# Fitting an antibody to ferrous iron transport protein A

This site on ferrous iron transport protein A from *Allomuricauda* poses a mixed chemical problem. Nonpolar side chains on a helix, strands and loops lie among lysines, carboxylates and amides. A binder must cover the greasy surface while compensating any polar groups it strips of water.

Target sequence: MVTVAELEHGQKGVIKEFSDNILPIKLLELGCLPGNMVELVQVAPLKDPIYINVNGSHIAIRRSLAKQIEIDIQEDPKAI

Starting antibody Fv: VH: QVQLQESGPGLVAPSQSLSITCTVSGFSLTSYNVNWVRQPPGKGLEWLGMINTDDYKAYNSALKSRLSISKDNSKSQVFLKMNSLHTDDTARYYCARQHKGTLDYWGQGTTLTVSS VL: DIVLTQSPASLSASVGETVTITCRASGNVRYLLAWYQQKQGKSPQLLVYYISRLADGVPSRFSGSGSGTQYSLKINSLQPDDFGSYYCQHNGYRSTTFGGGTKLEIK

All structures and effects described here are predicted, and none comes from a measurement. Binder residues carry the label HC (heavy chain) or LC (light chain), while unlabelled residues belong to the target. Numbering is sequential along each chain. Each mutant is compared with the parent sequence, the best design up to that point.

## Mutant 1

It seems from the prediction that HC Thr53→Val, HC Asp54→Asn, HC His99→Pro and LC Tyr31→Asp, placed in the parent sequence, are unfavorable to binding. Valine lacks the hydroxyl that hydrogen-bonds to Asn55, and neutral HC Asn54 cannot keep the salt bridge to Lys12. LC Asp31 gives up tyrosine's packing against Leu23 and Ile25, while HC position 99 has no lasting contact either way. Any of these changes could contribute.

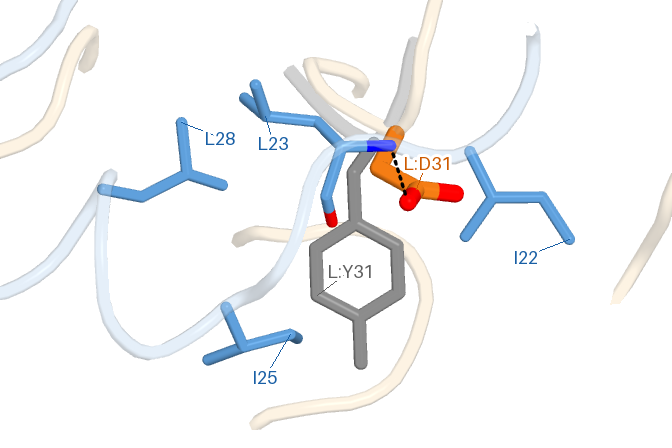
LC Tyr31→Asp near Leu23 and Ile25, with the old side chain gray, the new one orange and target residues blue. Throughout, dashed lines are the polar contacts of just the one model drawn; the discussion ignores those that don't recur across predictions.

## Mutant 2

The binder with HC Ser31→Glu, HC Tyr56→Pro, LC Arg30→Leu and LC Tyr31→Ile is expected to bind far less avidly than the parent sequence. No reliable pose emerges, so only the old contacts offer clues. The mutations remove the charge that pairs with Glu17 and Asp20, along with the rings resting on Val14, Leu23 and Ile25.

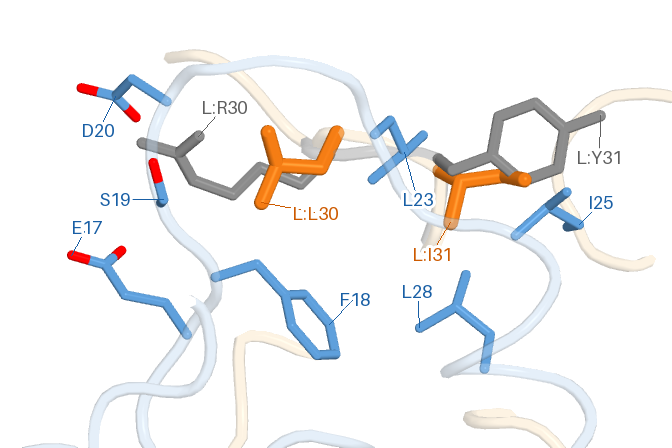
LC Arg30→Leu and LC Tyr31→Ile, laid onto the parent's pose near Glu17, Asp20, Leu23 and Ile25.

## Mutant 3

Together, HC Asn52→Asp, HC Thr53→Ile, HC Gly101→Arg and LC Tyr50→Trp appear strongly detrimental to predicted binding. The mutant cannot be placed with confidence. In the parent, HC Asn52 and HC Thr53 hydrogen-bond to the Gly35 backbone and Asn55, respectively. Those bonds may be disrupted, and the larger residues may crowd Leu33 or the helix carrying Ile25 and Leu28.

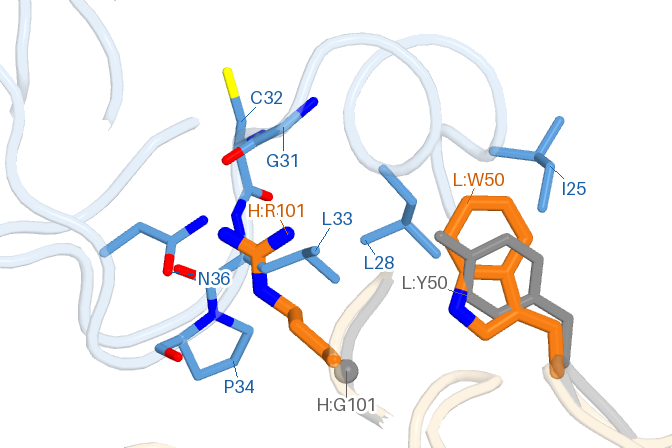
LC Tyr50→Trp and HC Gly101→Arg, overlaid on the parent's pose beside Ile25, Leu28 and Leu33.

## Mutant 4

As a result of HC Ser31→Gly and HC Thr53→Val, predicted affinity is lost. HC position 31 only grazes Asn55 before and after, but valine again forfeits threonine's hydrogen bond. Nearby, HC Asn33 loses its bond to Asn55 and HC Asp54 its salt bridge to Lys12. Small substitutions can evidently unsettle polar contacts made by unmutated neighbours.

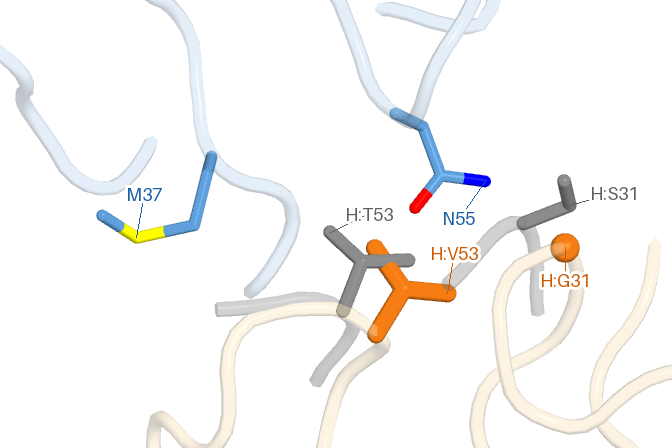
HC Thr53→Val and HC Ser31→Gly beside Met37 and Asn55.

## Mutant 5

It seems that HC Asn52→Leu and LC Tyr31→His, modelled in the parent sequence, are highly unfavorable to binding. There is no dependable pose to inspect. Leucine's side chain cannot hydrogen-bond to the Gly35 backbone, and histidine offers Leu23 and Ile25 a smaller, more polar ring. Either could be responsible.

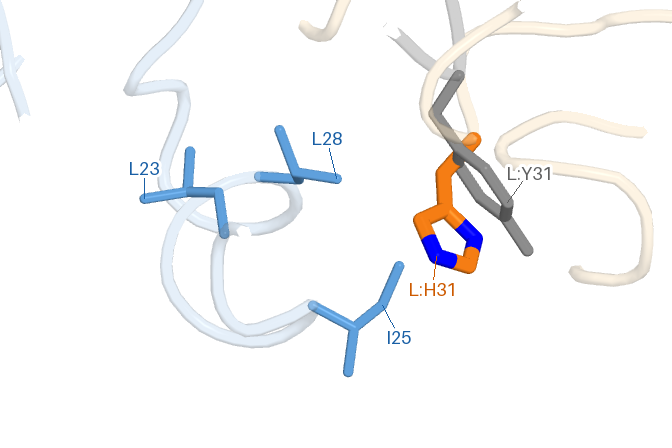
LC Tyr31→His with Leu23, Ile25 and Leu28.

## Mutant 6

The binder with HC Asn52→Leu and HC Tyr56→Glu should, by prediction, bind far less avidly than the parent sequence. Its placement is unresolved, but glutamate would put a charge where a ring covers nonpolar Val14. Every mutant altering HC Asn52 has fared badly, which suggests that its backbone bond matters, although none changes it alone.

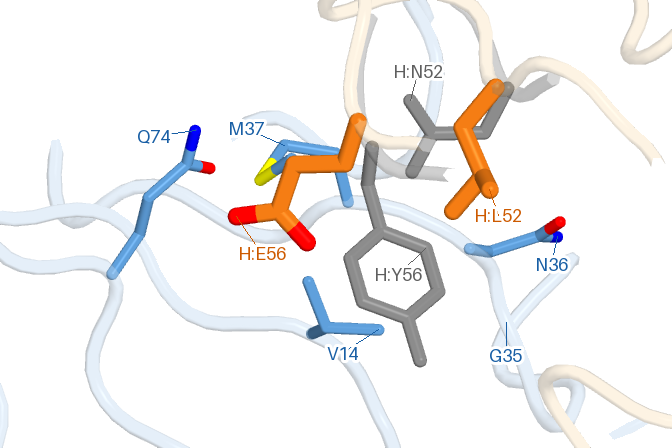
HC Asn52→Leu and HC Tyr56→Glu, superimposed on the parent's pose near Val14, Gly35 and Met37.

## Mutant 7

The combination of HC Tyr56→Phe, LC Tyr31→Arg, LC Asn91→Thr and LC Tyr93→Ser appears inconsequential for predicted binding, so the parent stays. Phenylalanine still covers Val14, and LC position 91 still skims Pro34. LC Arg31 lies against Ile22 and Leu28 and bonds to the Leu23 backbone. Serine gives up Val14 and Asp72 but touches Lys16 and Pro34.

Elsewhere, LC Arg30 trades its Asp20 salt bridge for backbone bonds to Phe18 and Asp20, and LC Asn28 bonds to Asn21. Gains and losses plausibly cancel.

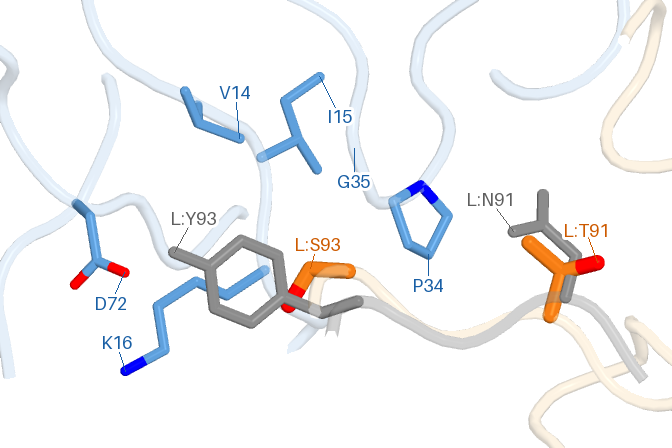
LC Tyr93→Ser and LC Asn91→Thr among Val14, Lys16, Pro34 and Asp72.

## Mutant 8

As a result of HC Asn33→Asp and LC Arg30→Asn, much of the computed affinity is lost. No trustworthy complex results. The first mutation puts a carboxylate in place of the amide that bonds to Asn36 and Asn55, and the second removes the positive partner of Glu17 and Asp20. Both could leave negative charge uncompensated at the interface.

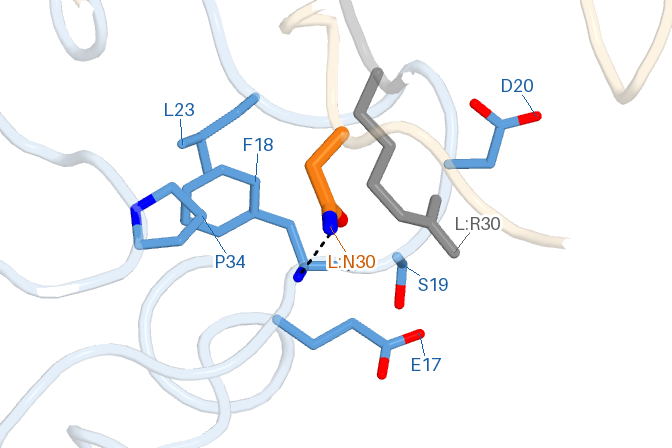
LC Arg30→Asn near Glu17, Phe18 and Asp20.

## Mutant 9

It seems that HC Gln98→Leu, LC Tyr31→Gln, LC Leu32→Ile and LC Tyr93→Gly, placed in the parent sequence, are very unfavorable to predicted binding. The binding geometry is uncertain. In the parent, LC Leu32 nestles against Leu28, Leu33 and Pro34, and the tyrosines cover further nonpolar surface. Removing both rings while shifting leucine's branch point probably dismantles much of this packing.

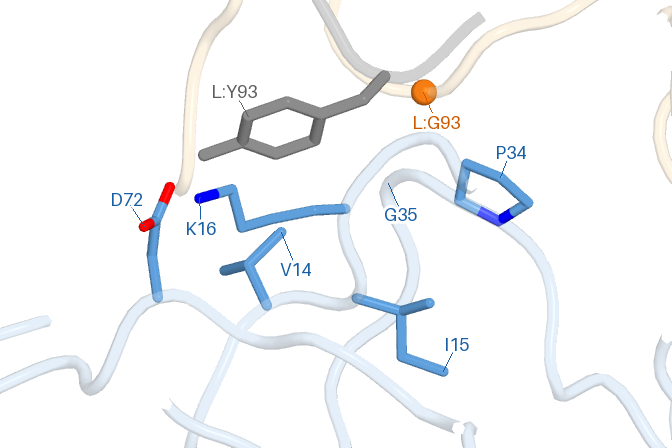
LC Tyr93→Gly with Val14, Lys16 and Asp72.

## Mutant 10

The binder with HC Thr53→Asn and LC Tyr31→Val is expected to bind about as avidly as the parent sequence, which is retained. Asparagine preserves the hydrogen bond to Asn55, whereas LC Val31 merely brushes Leu28. HC Asn33 releases Asn55 and LC Leu32 releases Leu28, perhaps offset by HC Asn52 reaching Met37 and LC Arg30 bonding to the Phe18 backbone. A ring at LC position 31 therefore looks optional.

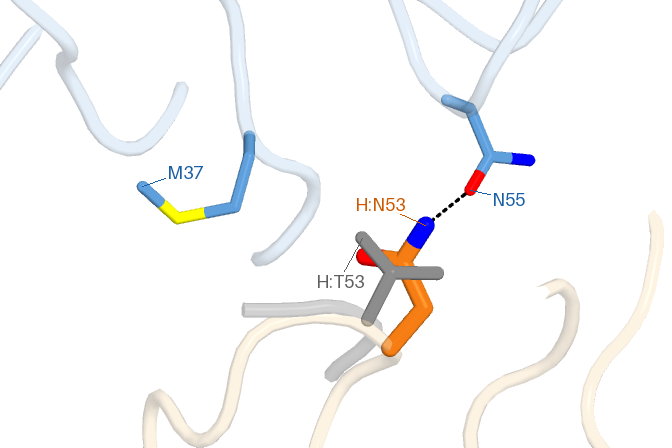
HC Thr53→Asn beside Met37 and Asn55.

## Mutant 11

The pair HC Asp54→Glu and LC Ser95→Gly appears beneficial to predicted binding, and this mutant becomes the parent sequence. Glutamate in CDR-H2 keeps the Lys12 salt bridge and Met37 packing, while LC position 95 makes no persistent contact in either form. HC Asn52 gains Met37 and LC Arg30 gains the Phe18 backbone, as HC Asn33 and HC Thr53 loosen their hold on Asn55.

The longer acid may reach Lys12 more comfortably, or glycine may relax CDR-L3. The contacts do not settle the question.

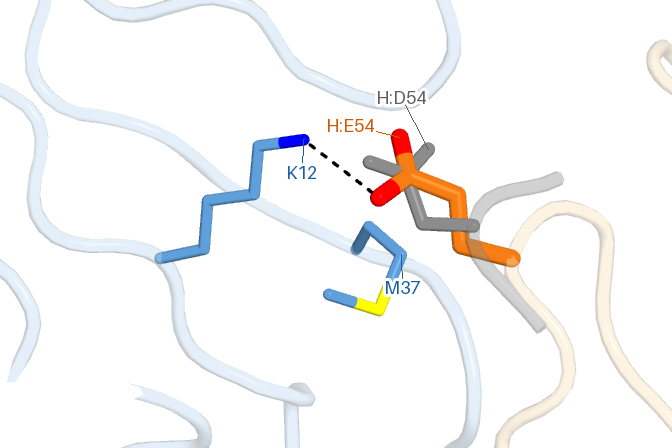
HC Asp54→Glu with Lys12 and Met37.

## Mutant 12

As a result of HC Thr53→Gly, HC Tyr56→Met, HC Gly101→Leu and LC Tyr31→Phe, predicted affinity falls sharply. The model finds no convincing pose. Phenylalanine could in principle preserve the packing against Ile25 and Leu28, so suspicion falls on a floppier CDR-H2, the missing ring over Val14, or added bulk beside Leu33.

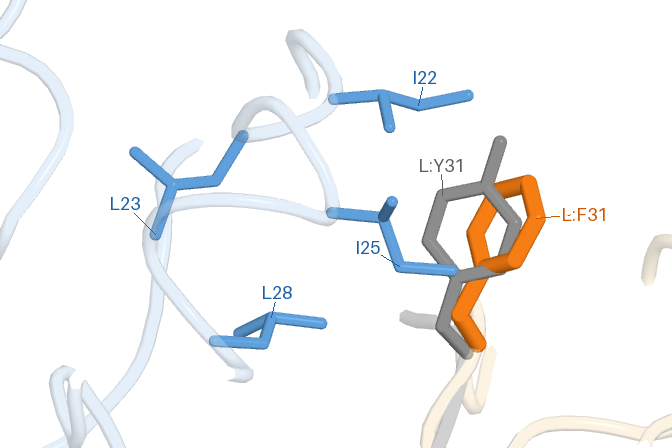
LC Tyr31→Phe, laid onto the parent's pose near Ile25 and Leu28.

## Mutant 13

It seems that HC Asn33→His and HC Gly101→Pro, modelled in the parent sequence, are strongly unfavorable to binding. Histidine keeps the Asn36 hydrogen bond, proline presses more closely on Leu33, and HC Lys100 gains contacts with Leu33 and the Glu29 backbone. Against that, HC Asn52 leaves Met37 and LC Arg30 loses its Asp20 salt bridge. These contacts do not explain so large a drop; loop strain is one possibility.

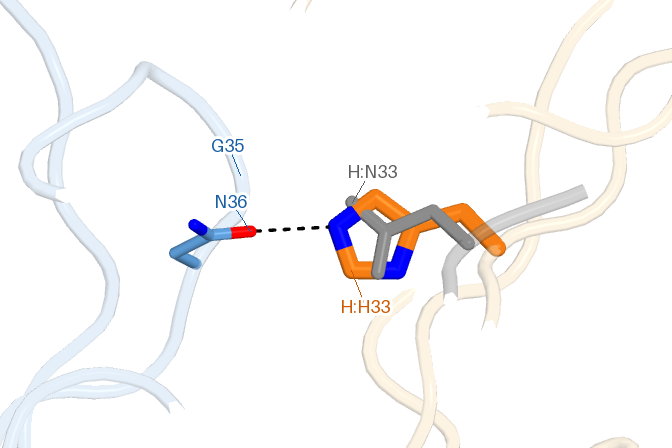
HC Asn33→His beside Gly35 and Asn36.

## Mutant 14

The binder with HC Glu54→Met and LC Arg30→Leu is predicted to bind less avidly than the parent sequence. Methionine still touches Met37, leucine finds Asn21, Ile22 and Leu23, and heavy-chain contacts with Asn55 return. However, the salt bridges to Lys12, Glu17 and Asp20 vanish, as does the Phe18 backbone bond. Nonpolar contact seems a poor substitute for charge pairing here.

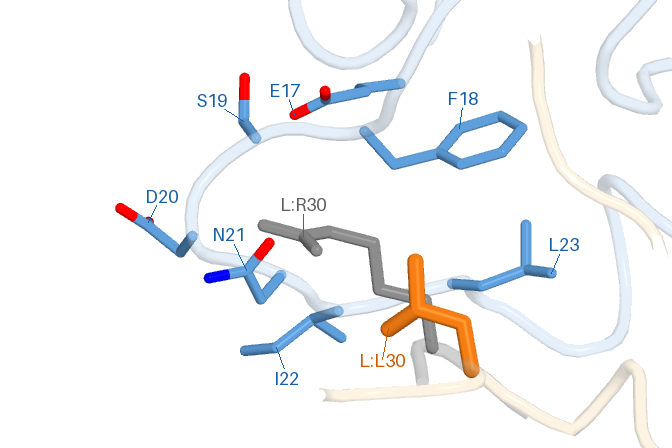
LC Arg30→Leu along the target segment from Glu17 to Leu23.

## Mutant 15

Together, HC Ala58→Arg, HC Gln98→Glu, LC Arg30→Lys and LC Asn91→Leu appear beneficial to computed binding, and all four enter the parent sequence. LC Leu91 packs against Pro34, which asparagine only skims, matching a nonpolar side chain to a nonpolar ring. Lysine keeps the Glu17 salt bridge and Phe18 backbone bond but lets go of Asp20.

HC Arg58 just reaches Val14, and HC Glu98 loses glutamine's faint contact with Pro34. The leucine is an attractive explanation, but no mutant isolates it.

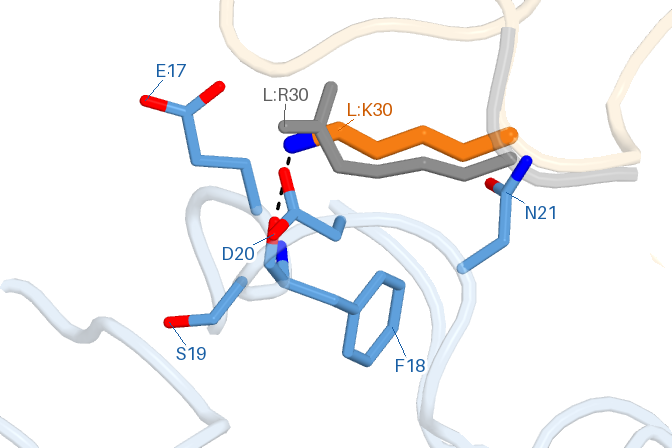
LC Arg30→Lys near Glu17, Phe18 and Asp20.

## Mutant 16

As a result of LC Tyr50→Leu and LC Arg53→Glu, predicted affinity is neither gained nor lost, and the parent stands. Leucine still touches Glu29 but no longer Ile25 or Leu28, and the charge reversal abolishes the Glu29 salt bridge. These CDR-L2 contacts with the helix may contribute little, since a salt bridge often only just repays the cost of displacing water.

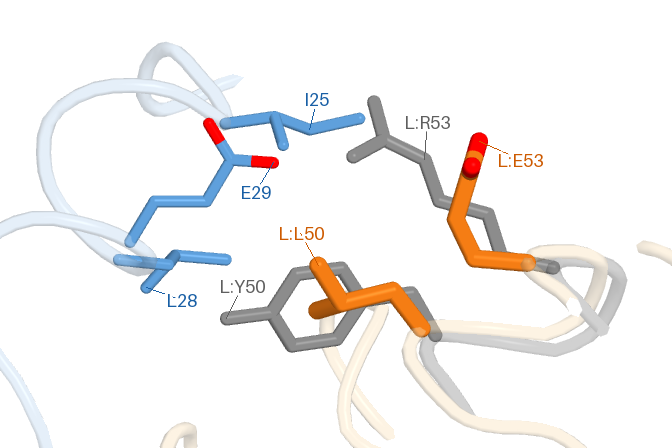
LC Tyr50→Leu and LC Arg53→Glu facing Ile25, Leu28 and Glu29.

## Mutant 17

It seems that LC Leu32→Tyr and LC Gly92→Tyr, placed in the parent sequence, are unfavorable to modelled binding. LC Tyr32 adds Phe18 and Leu28 to the existing Leu33 and Pro34 contacts, while LC position 92 still only grazes Pro34. LC Arg53 gains Ile25, but HC Thr53 loses the Asn55 hydrogen bond it makes in this parent. The extra bulk may nudge the whole interface, so more contact need not mean a better fit.

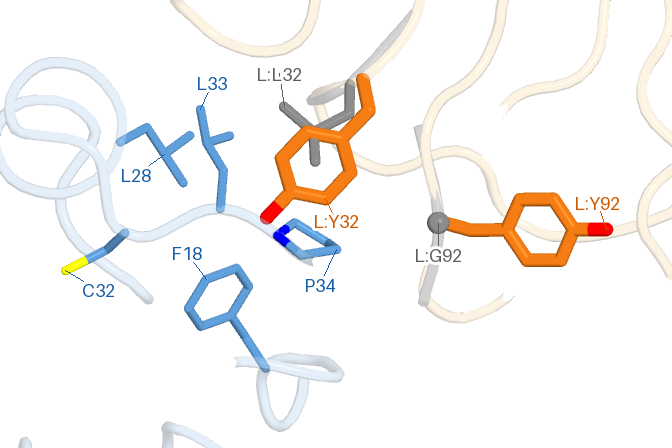
LC Leu32→Tyr and LC Gly92→Tyr with Phe18, Leu28, Leu33 and Pro34.

## Mutant 18

The binder with HC Asn33→Asp, HC Thr53→Ser, HC Lys100→Pro and LC Tyr93→Lys is expected to bind far less avidly than the parent sequence. The pose shifts, and the hydrogen bonds to Asn36 and Asn55 fade to glancing contacts. Proline settles against Gly31 and Leu33, and LC Lys93 against Lys16 and Glu17, apparently without compensating. HC Asn33→Asp also occurs in mutant 8, making it a reasonable suspect.

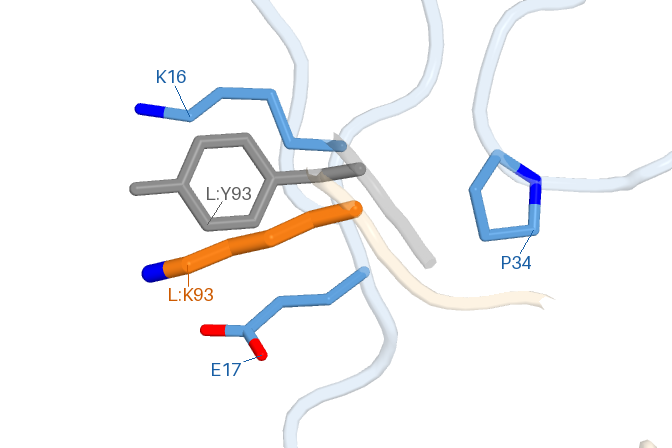
LC Tyr93→Lys beside Lys16, Glu17 and Pro34.

## The resulting design

Mutant 15 is the best design overall. It carries HC Asp54→Glu and LC Ser95→Gly from mutant 11, plus HC Ala58→Arg, HC Gln98→Glu, LC Arg30→Lys and LC Asn91→Leu. Its predicted binding is far better than that of the starting design, although confidence in the modelled interface is only moderate.

Final sequence: VH: QVQLQESGPGLVAPSQSLSITCTVSGFSLTSYNVNWVRQPPGKGLEWLGMINTEDYKRYNSALKSRLSISKDNSKSQVFLKMNSLHTDDTARYYCAREHKGTLDYWGQGTTLTVSS VL: DIVLTQSPASLSASVGETVTITCRASGNVKYLLAWYQQKQGKSPQLLVYYISRLADGVPSRFSGSGSGTQYSLKINSLQPDDFGSYYCQHLGYRGTTFGGGTKLEIK

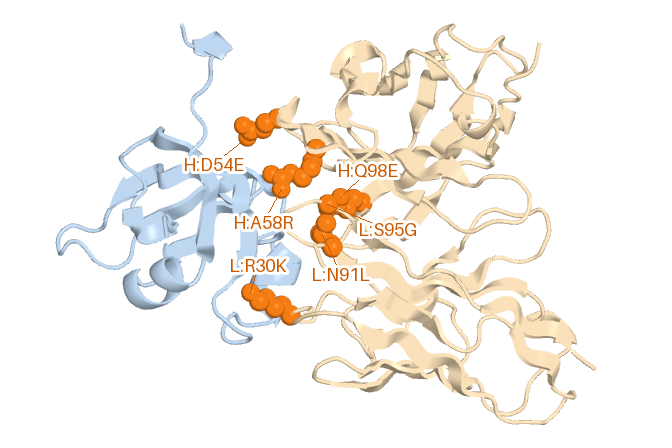
The final complex, with the target pale blue, the binder pale orange and side chains that differ from the start as orange spheres.

## What this target wants from a binder

The predictions favor complementary charges facing the target's strands: an acid at HC position 54 for Lys12, and a base at LC position 30 for Glu17 and the Phe18 backbone. They also favor small, neutral hydrogen-bonding groups, with HC Asn33 meeting Asn36, HC Asn52 meeting the Gly35 backbone, and threonine or asparagine at HC position 53 near Asn55.

For the nonpolar surface, the favored arrangement sets LC Leu32 against Leu33 and Pro34, LC Leu91 against Pro34, and an aromatic ring at HC position 56 over Val14. LC positions 31, 50, 53 and 93 also touch the target, but each tolerates replacement in some combination.

The predictions argue against stripping the paired charges, replacing HC Asn33 or HC Asn52, enlarging HC Gly101, or crowding Pro34 with aromatic rings. Because every mutant combines mutations, these preferences remain inferences from recurring patterns.